Interviewer: The target is an ASCH domain-containing protein from Nocardioides.

Target sequence: MSDTESLVAAFWEVAKRRARLSSLPGYFGPSALESLAPPAWSFGDSADGEALLTELLASGSLTSEVPLSDYTDADEALPETGTLGILLDGAGAPVALVVTDEVQVSTAAAGETVSETLRVVYRA

Starting nanobody sequence: QVQLVESGGGSVQAGGSLRLSCAASGSTAFVNYYGWFRQAPGKEREGVAALRTGTGRTYYADSVKGRFTVSLDNAKNTVYLQMNSLKPEDTALYYCAASFIRLLVGIEPDDFLYWGQGTQVTVSA

Backbone model:
Amino acid sequence: MSDTESLVAAFWEVAKRRARLSSLPGYFGPSALESLAPPAWSFGDSADGEALLTELLASGSLTSEVPLSDYTDADEALPETGTLGILLDGAGAPVALVVTDEVQVSTAAAGETVSETLRVVYRA
Amino acid sequence: QVQLVESGGGSVQAGGSLRLSCAASGSTAFVNYYGWFRQAPGKEREGVAALRTGTGRTYYADSVKGRFTVSLDNAKNTVYLQMNSLKPEDTALYYCAASFIRLLVGIEPDDFLYWGQGTQVTVSA
């Protein structure tokens, strides 16, 4: 019986071999990550989440913006450039290895926003 | 797959307390949030509380702040909802849920992928 942990581990074994990890910004070598998969996460299984996933997979890149308050109200750290993640679909299956290419905090009339650019570095 | 099994529901008089439990099993290593939701007859399912795994940060609906406490026992993979100062308005079917979402904004059902069967809480006046 497979579960998400087993699927993610199998996905990571293939992804780390097929991806050019040494060329990613901020990556410090395969051996630092060799025994552990990057964090896995999803956009959720709502229509909005499925649309984001579809766009990211179709174009290979996705830039999204959210209010800074979404992070600060939740007491959550901003994403960091160079961070790897394993993206799950709405059913919890791993579908892509992504990297955070860029994170910017910008001021808008309604307040500060966080812009994050994700790039697909390997897809199943 | 994440399996969630709630327990601890029951009947209590207003002002009383109950502690709900939610045993989690399966692919729990990637769960980023556990949540508690409730649904009264004829109403939409609403978020009650959530807990970020790893940090332990907790979030509550305004209607339960100061009365309910969510917690996680990592050793048992069990999520708790301590409900104090219960009111008749708290009567509902309570669900445990799990999410792989990276950043939760509000306690919204659409952000949670796995659900338990629910446990009934009835608070009499």

Designer: All structures and binding outcomes here are computed predictions, not experimental measurements.

Interviewer: Numbering each chain sequentially, what does the binder mutation p.Arg52Tyr do?

Designer: Computed binding goes down sharply, so the starting design remains the baseline. Arg52, in the binder's CDR2 loop, lies against target Glu76 and forms a salt bridge with it. Tyrosine cannot supply that positive charge, which may explain the loss, but the candidate has no reliably modelled position on the target.

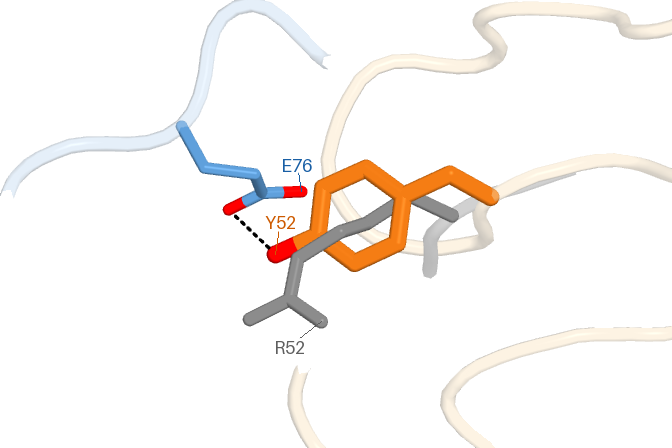
The p.Arg52Tyr site with target Glu76, showing the old side chain in gray, the new one in orange and the target in blue. Dashes in these pictures mark polar contacts in a single prediction; the discussion ignores those that don't recur across predictions.

Interviewer: What about p.Ile101Leu, in CDR3?

Designer: It ranks lower, and isoleucine stays. Both side chains rest against target Phe43, but binder Asp110 loses its contact with target Ser46. Moving the side chain's branch point may alter how the loop sits.

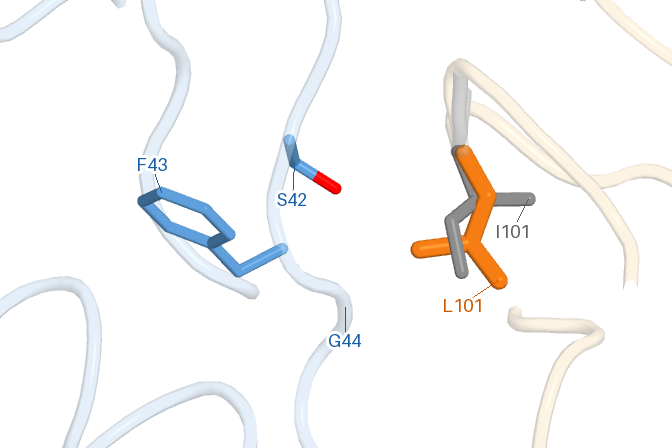
The p.Ile101Leu site beside target Ser42, Phe43 and Gly44.

Interviewer: How does the combination p.Phe30Trp/p.Arg52Ser/p.Tyr59His/p.Leu103Ile fare?

Designer: It is predicted to be very harmful and is dropped. In the baseline, binder Phe30 in CDR1 covers target Thr4, Glu5, Val8 and Ala40. Binder Arg52 pairs with target Glu76, binder Tyr59 hydrogen-bonds to the target's Ala74 backbone, and binder Leu103 meets target Asp70, Tyr71 and Glu76. The candidate cannot be placed with confidence. Losing Arg52 is a plausible contributor, but no mutation is isolated.

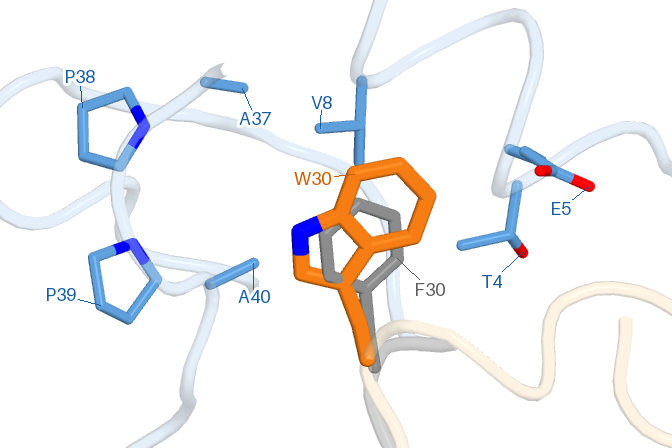
The p.Phe30Trp site with target Thr4, Glu5, Val8 and Ala40.

Interviewer: And p.Phe100His, in CDR3?

Designer: Computed binding goes up, making this the baseline. Histidine keeps the backbone hydrogen bond with target Ser42 and the packing against target Leu88, while giving up target Thr4 and Gly92. Binder Phe30 also leaves Thr4. Lost contacts do not readily explain a gain, though a smaller, more polar ring may suit this partly polar site.

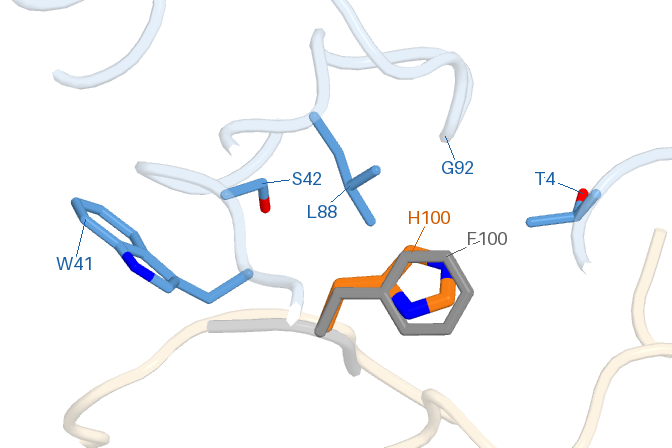
The p.Phe100His site among target Thr4, Ser42, Leu88 and Gly92.

Interviewer: What happens with p.Leu113Phe, toward the end of CDR3?

Designer: The candidate ranks far lower, so leucine stays. Leucine touches target Asp45, Gly90 and Ala91, whereas phenylalanine sits against Gly44 and Asp45. The rigid ring may fit poorly beside the target's Ala91 loop, and contacts gained by binder Phe30 and His100 do not compensate.

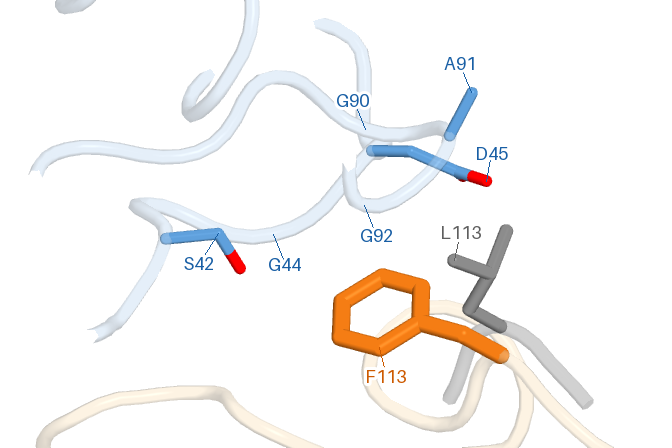
The p.Leu113Phe site with target Gly44, Asp45, Gly90 and Ala91.

Interviewer: What does p.Leu103Arg do in the same loop?

Designer: It is predicted to be helpful and is carried forward. Leucine contacts target Asp70, Tyr71 and Glu76, while arginine keeps only Tyr71. Binder Arg102 gains a backbone hydrogen bond with target Ser42, and binder Val105 loses target Asp70. A positive charge plausibly suits these acidic surroundings, although this model shows no salt bridge from the new arginine.

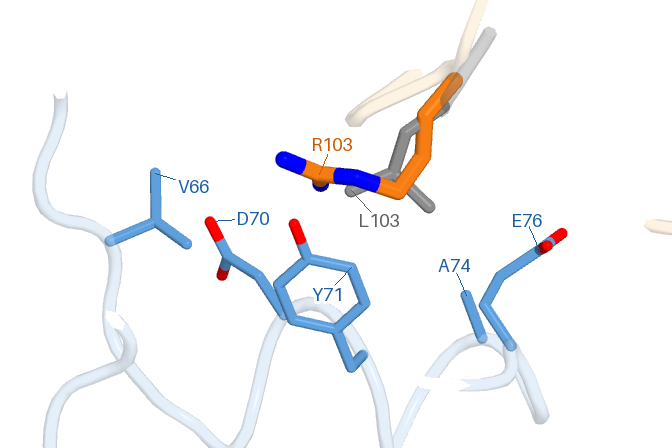
The p.Leu103Arg site near target Asp70, Tyr71 and Glu76.

Interviewer: How about p.Phe30Ile/p.Arg52Gln/p.Arg57Lys/p.Asp110Pro?

Designer: Computed binding goes down, and the baseline holds. Binder Ile30 touches target Thr4 and Glu5 but misses Val8 and Ala40, and binder Gln52 only grazes target Glu76, without the salt bridge. Binder Lys57 gains hydrogen bonds to the target backbone at Ala74 and Asp75, as binder Pro110 does at Asp45. The lost ring and charge may outweigh these gains, but their effects cannot be separated.

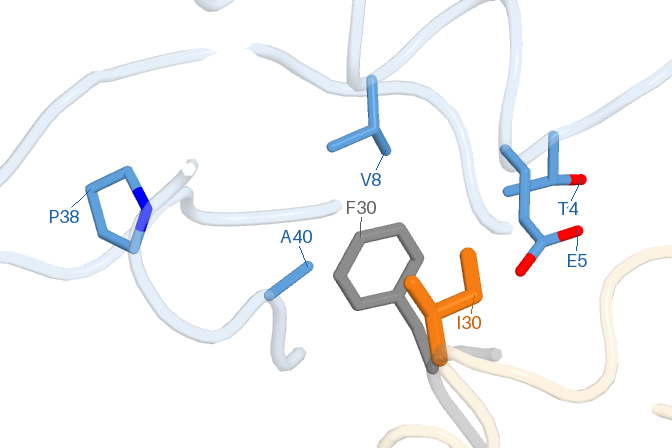
The p.Phe30Ile site with target Thr4, Glu5, Val8 and Ala40.

Interviewer: What comes of p.Tyr59Ser, in CDR2?

Designer: It is predicted to be harmless, but brings no gain and is not kept. In this baseline the tyrosine only brushes target Ala74, and serine makes no lasting contact, so there seems little to lose.

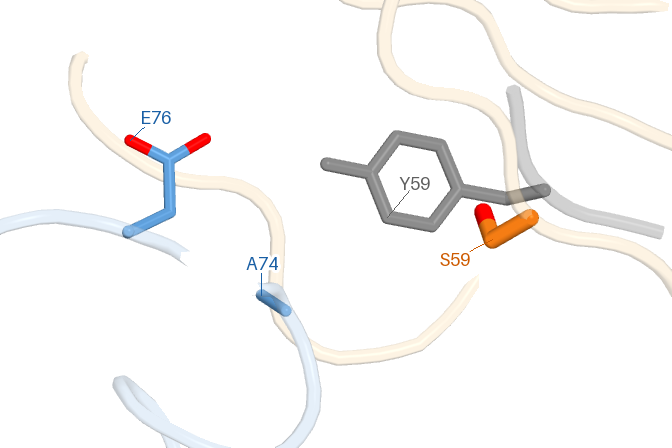
The p.Tyr59Ser site with target Ala74 and Glu76.

Interviewer: And p.Arg102Met, in CDR3?

Designer: It ranks lower, so arginine remains. Methionine preserves the packing against target Trp41 and the backbone bond with target Ser42, but cannot form the salt bridge with target Glu116. That suggests the charge matters here, even though binder Arg103 picks up a salt bridge with target Glu76.

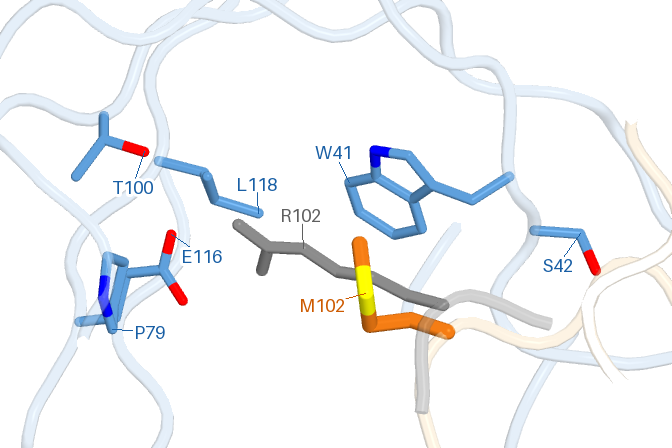
The p.Arg102Met site among target Trp41, Ser42 and Glu116.

Interviewer: Where does p.Leu113Tyr land?

Designer: Far lower in the ranking, and it is discarded. Tyrosine gives up leucine's contact with target Ala91, lies against target Gly44 and Asp45, and hydrogen-bonds to target Ser42 and the Gly44 backbone. Binder Ser27 and Asp110 lose their contacts with target Asp3 and Ser46, respectively. Both aromatic replacements leave Ala91, suggesting that fit matters more here than added hydrogen bonds.

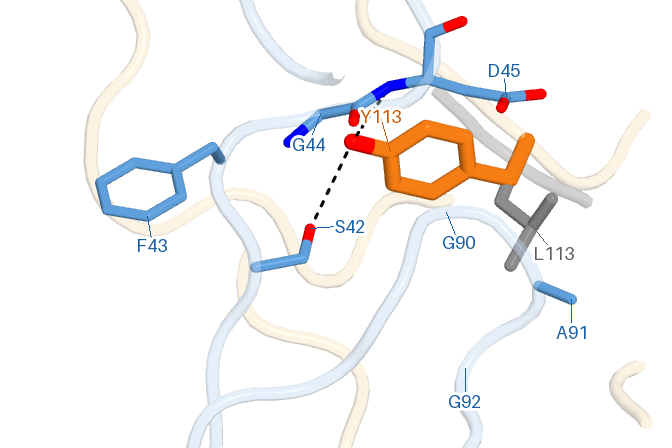
The p.Leu113Tyr site with target Ser42, Gly44, Asp45 and Ala91.

Interviewer: What is the effect of p.Ala29Leu, in CDR1?

Designer: Computed binding goes up, and leucine joins the baseline. Like alanine, it touches target Glu5 and hydrogen-bonds to it through the binder backbone. The gains are next door: binder Ser27 bonds to target Asp3, the backbone of binder Thr28 bonds to target Glu5, and binder Phe30 reaches target Pro39. The larger side chain may help settle the whole loop.

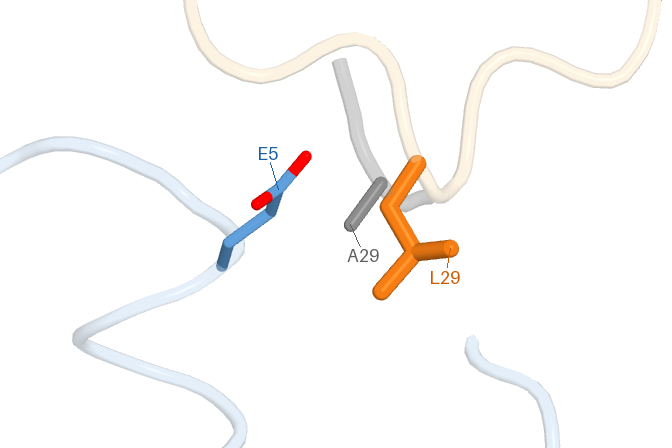
The p.Ala29Leu site beside target Glu5.

Interviewer: How does p.Ile101Gln compare?

Designer: It is predicted to be strongly harmful, so isoleucine stays. Glutamine still meets target Phe43 and Gly44, but puts a polar amide beside a hydrophobic ring. Binder Arg102 loses its backbone bond with target Ser42, and binder Arg103 its salt bridge with target Glu76, despite new polar contacts elsewhere. Together with the leucine result, this suggests that isoleucine's shape and nonpolar character both support CDR3.

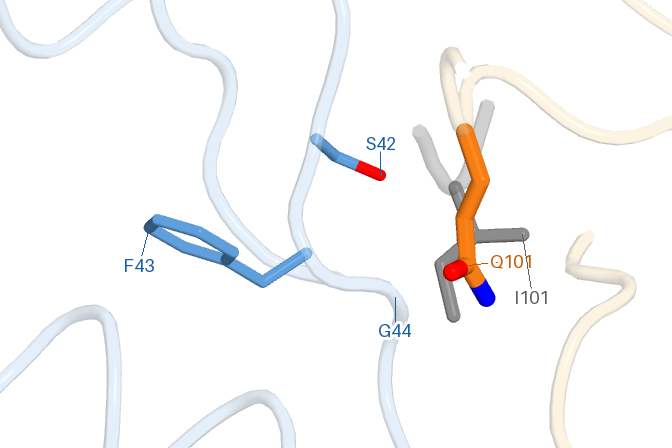
The p.Ile101Gln site with target Ser42, Phe43 and Gly44.

Interviewer: What about the charge reversal p.Glu108Arg, in CDR3?

Designer: Computed binding is essentially unchanged, and the baseline stands. Glutamate has no stable target contact, while arginine forms a salt bridge with target Asp48. Perhaps that pairing only repays the cost of shedding water and restraining a long side chain.

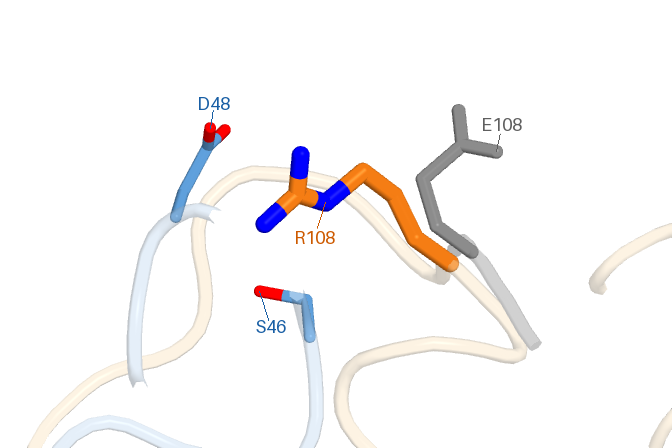
The p.Glu108Arg site near target Ser46 and Asp48.

Interviewer: And p.Phe30Tyr?

Designer: It ranks about level and is not adopted. Tyrosine keeps target Glu5, Val8 and Ala40, trading Pro39 for Thr4, while binder Arg57 shifts from target Asp73 to a salt bridge with Asp75. The added hydroxyl appears tolerated, with no evident benefit.

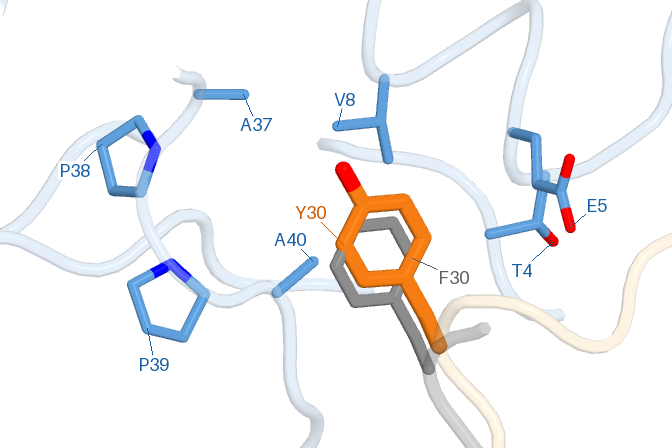
The p.Phe30Tyr site with target Thr4, Glu5, Val8, Pro39 and Ala40.

Interviewer: What does p.Phe30Tyr/p.Val31Ile/p.Asn32Gln/p.Val105Thr give?

Designer: This candidate ranks higher and becomes the baseline. Binder Tyr30 keeps phenylalanine's contacts, and binder Gln32, like asparagine, only skims target Ala40 and Trp41. Binder positions 31 and 105 have no persistent target contact before or after.

Elsewhere, binder Thr55 gains target Ala74, and binder Arg57 hydrogen-bonds to the target's Asp70 backbone and swaps packing for a salt bridge at target Asp73. Binder Ser27 loses its bond to target Asp3. Tyrosine alone is neutral, so the other mutations or the combination presumably matter, but their own contacts do not show how.

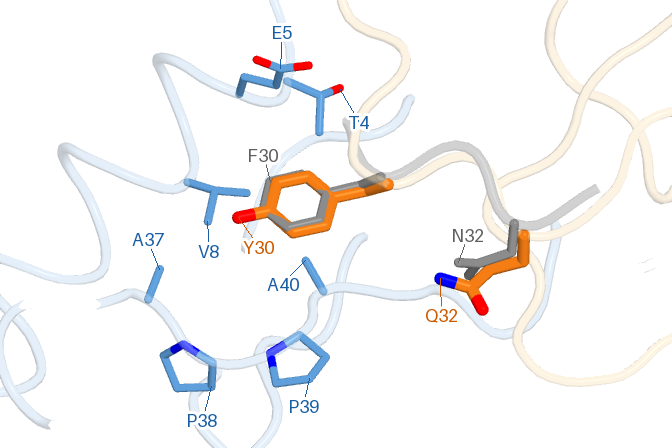
The p.Phe30Tyr/p.Asn32Gln sites with target Glu5, Val8, Pro39 and Ala40.

Interviewer: What follows from p.His100Asn?

Designer: Computed binding goes down steeply, and histidine is retained. Asparagine keeps the backbone bond with target Ser42 and the contact with Leu88, and even adds a hydrogen bond to Ser42. However, it loses target Thr4, and binder Ser27 loses its bond to the target's Glu5 backbone. Since phenylalanine also trails histidine, the site may prefer a ring that is compact and polar.

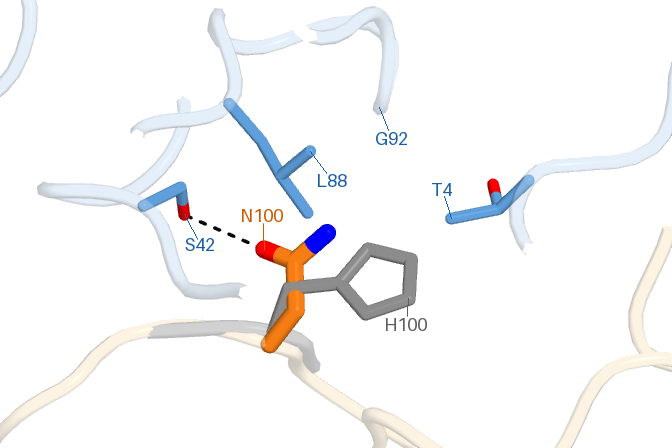
The p.His100Asn site among target Thr4, Ser42 and Leu88.

Interviewer: How does p.Tyr30Leu fare?

Designer: It is predicted to be very harmful and is set aside. Leucine keeps target Glu5, Val8 and Ala40 and exchanges Pro39 for Thr4. Binder Ser27 and Arg57 lose their bonds to the target backbone at Glu5 and Asp70, respectively. The same exchange is harmless with p.Phe30Tyr, so the missing flat ring is a likelier cause than Pro39 alone.

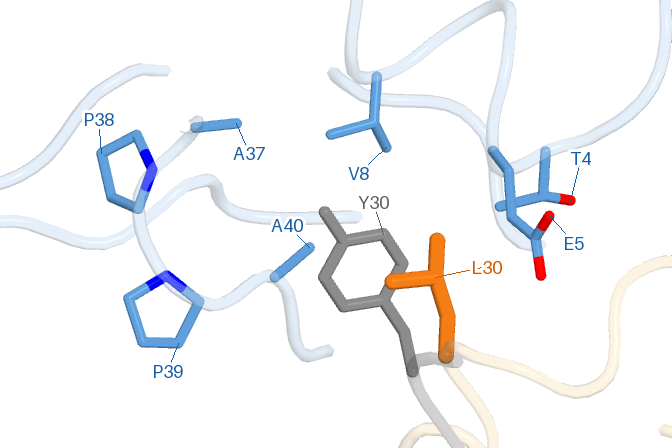
The p.Tyr30Leu site with target Thr4, Glu5, Val8, Pro39 and Ala40.

Interviewer: And p.Tyr30Met?

Designer: It ranks far lower, so tyrosine stays. Methionine touches target Thr4, Glu5 and Val8 but loses Pro39 and Ala40. Binder Thr28, Thr55 and Arg57 also lose contacts. A flexible hydrophobic chain apparently cannot replace the ring's broad face.

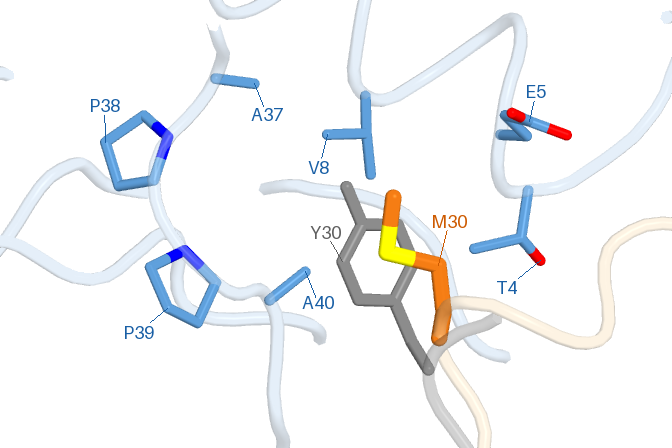
The p.Tyr30Met site with target Thr4, Glu5, Val8, Pro39 and Ala40.

Interviewer: Which design is best overall?

Designer: The one carrying p.Ala29Leu/p.Phe30Tyr/p.Val31Ile/p.Asn32Gln/p.Phe100His/p.Leu103Arg/p.Val105Thr. It ranks far higher than the start, and its interface is predicted with confidence.

Final sequence: QVQLVESGGGSVQAGGSLRLSCAASGSTLYIQYYGWFRQAPGKEREGVAALRTGTGRTYYADSVKGRFTVSLDNAKNTVYLQMNSLKPEDTALYYCAASHIRRLTGIEPDDFLYWGQGTQVTVSA

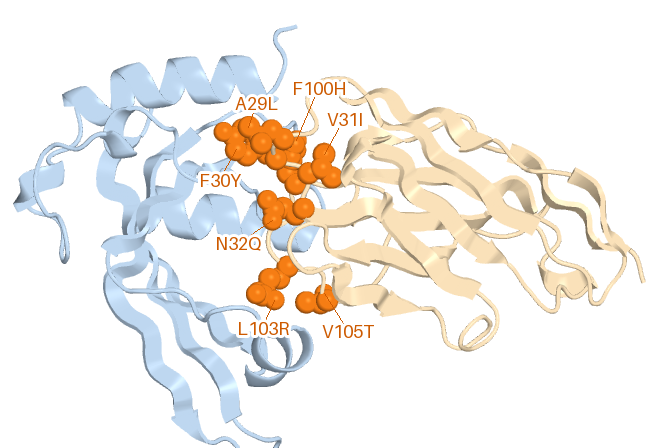
The whole final complex, with the target in pale blue, the binder in pale orange and side chains that differ from the start as orange spheres.

Interviewer: What does this target want from a binder?

Designer: The predictions favor positive charges facing its acidic residues. In the final model, binder Arg52 and Arg103 pair with target Glu76, binder Arg57 with target Asp70 and Asp73, and binder Arg102 with target Glu116.

They also favor closely fitted shapes. In the binder's CDR3, that means a compact polar ring at 100, isoleucine at 101 against target Phe43, and leucine at 113 against target Ala91, with the backbone at 100 and 102 bonded to target Ser42. In CDR1, it means leucine at 29 beside target Glu5, and phenylalanine or tyrosine at 30 over target Val8 and Ala40.

In the binder, the predictions disfavor removing the charge at 52 or 102, leucine or methionine at 30, asparagine at 100, leucine or glutamine at 101, and aromatic rings at 113. An extra hydrogen bond or salt bridge does not by itself raise computed binding, especially when it comes at the expense of existing packing.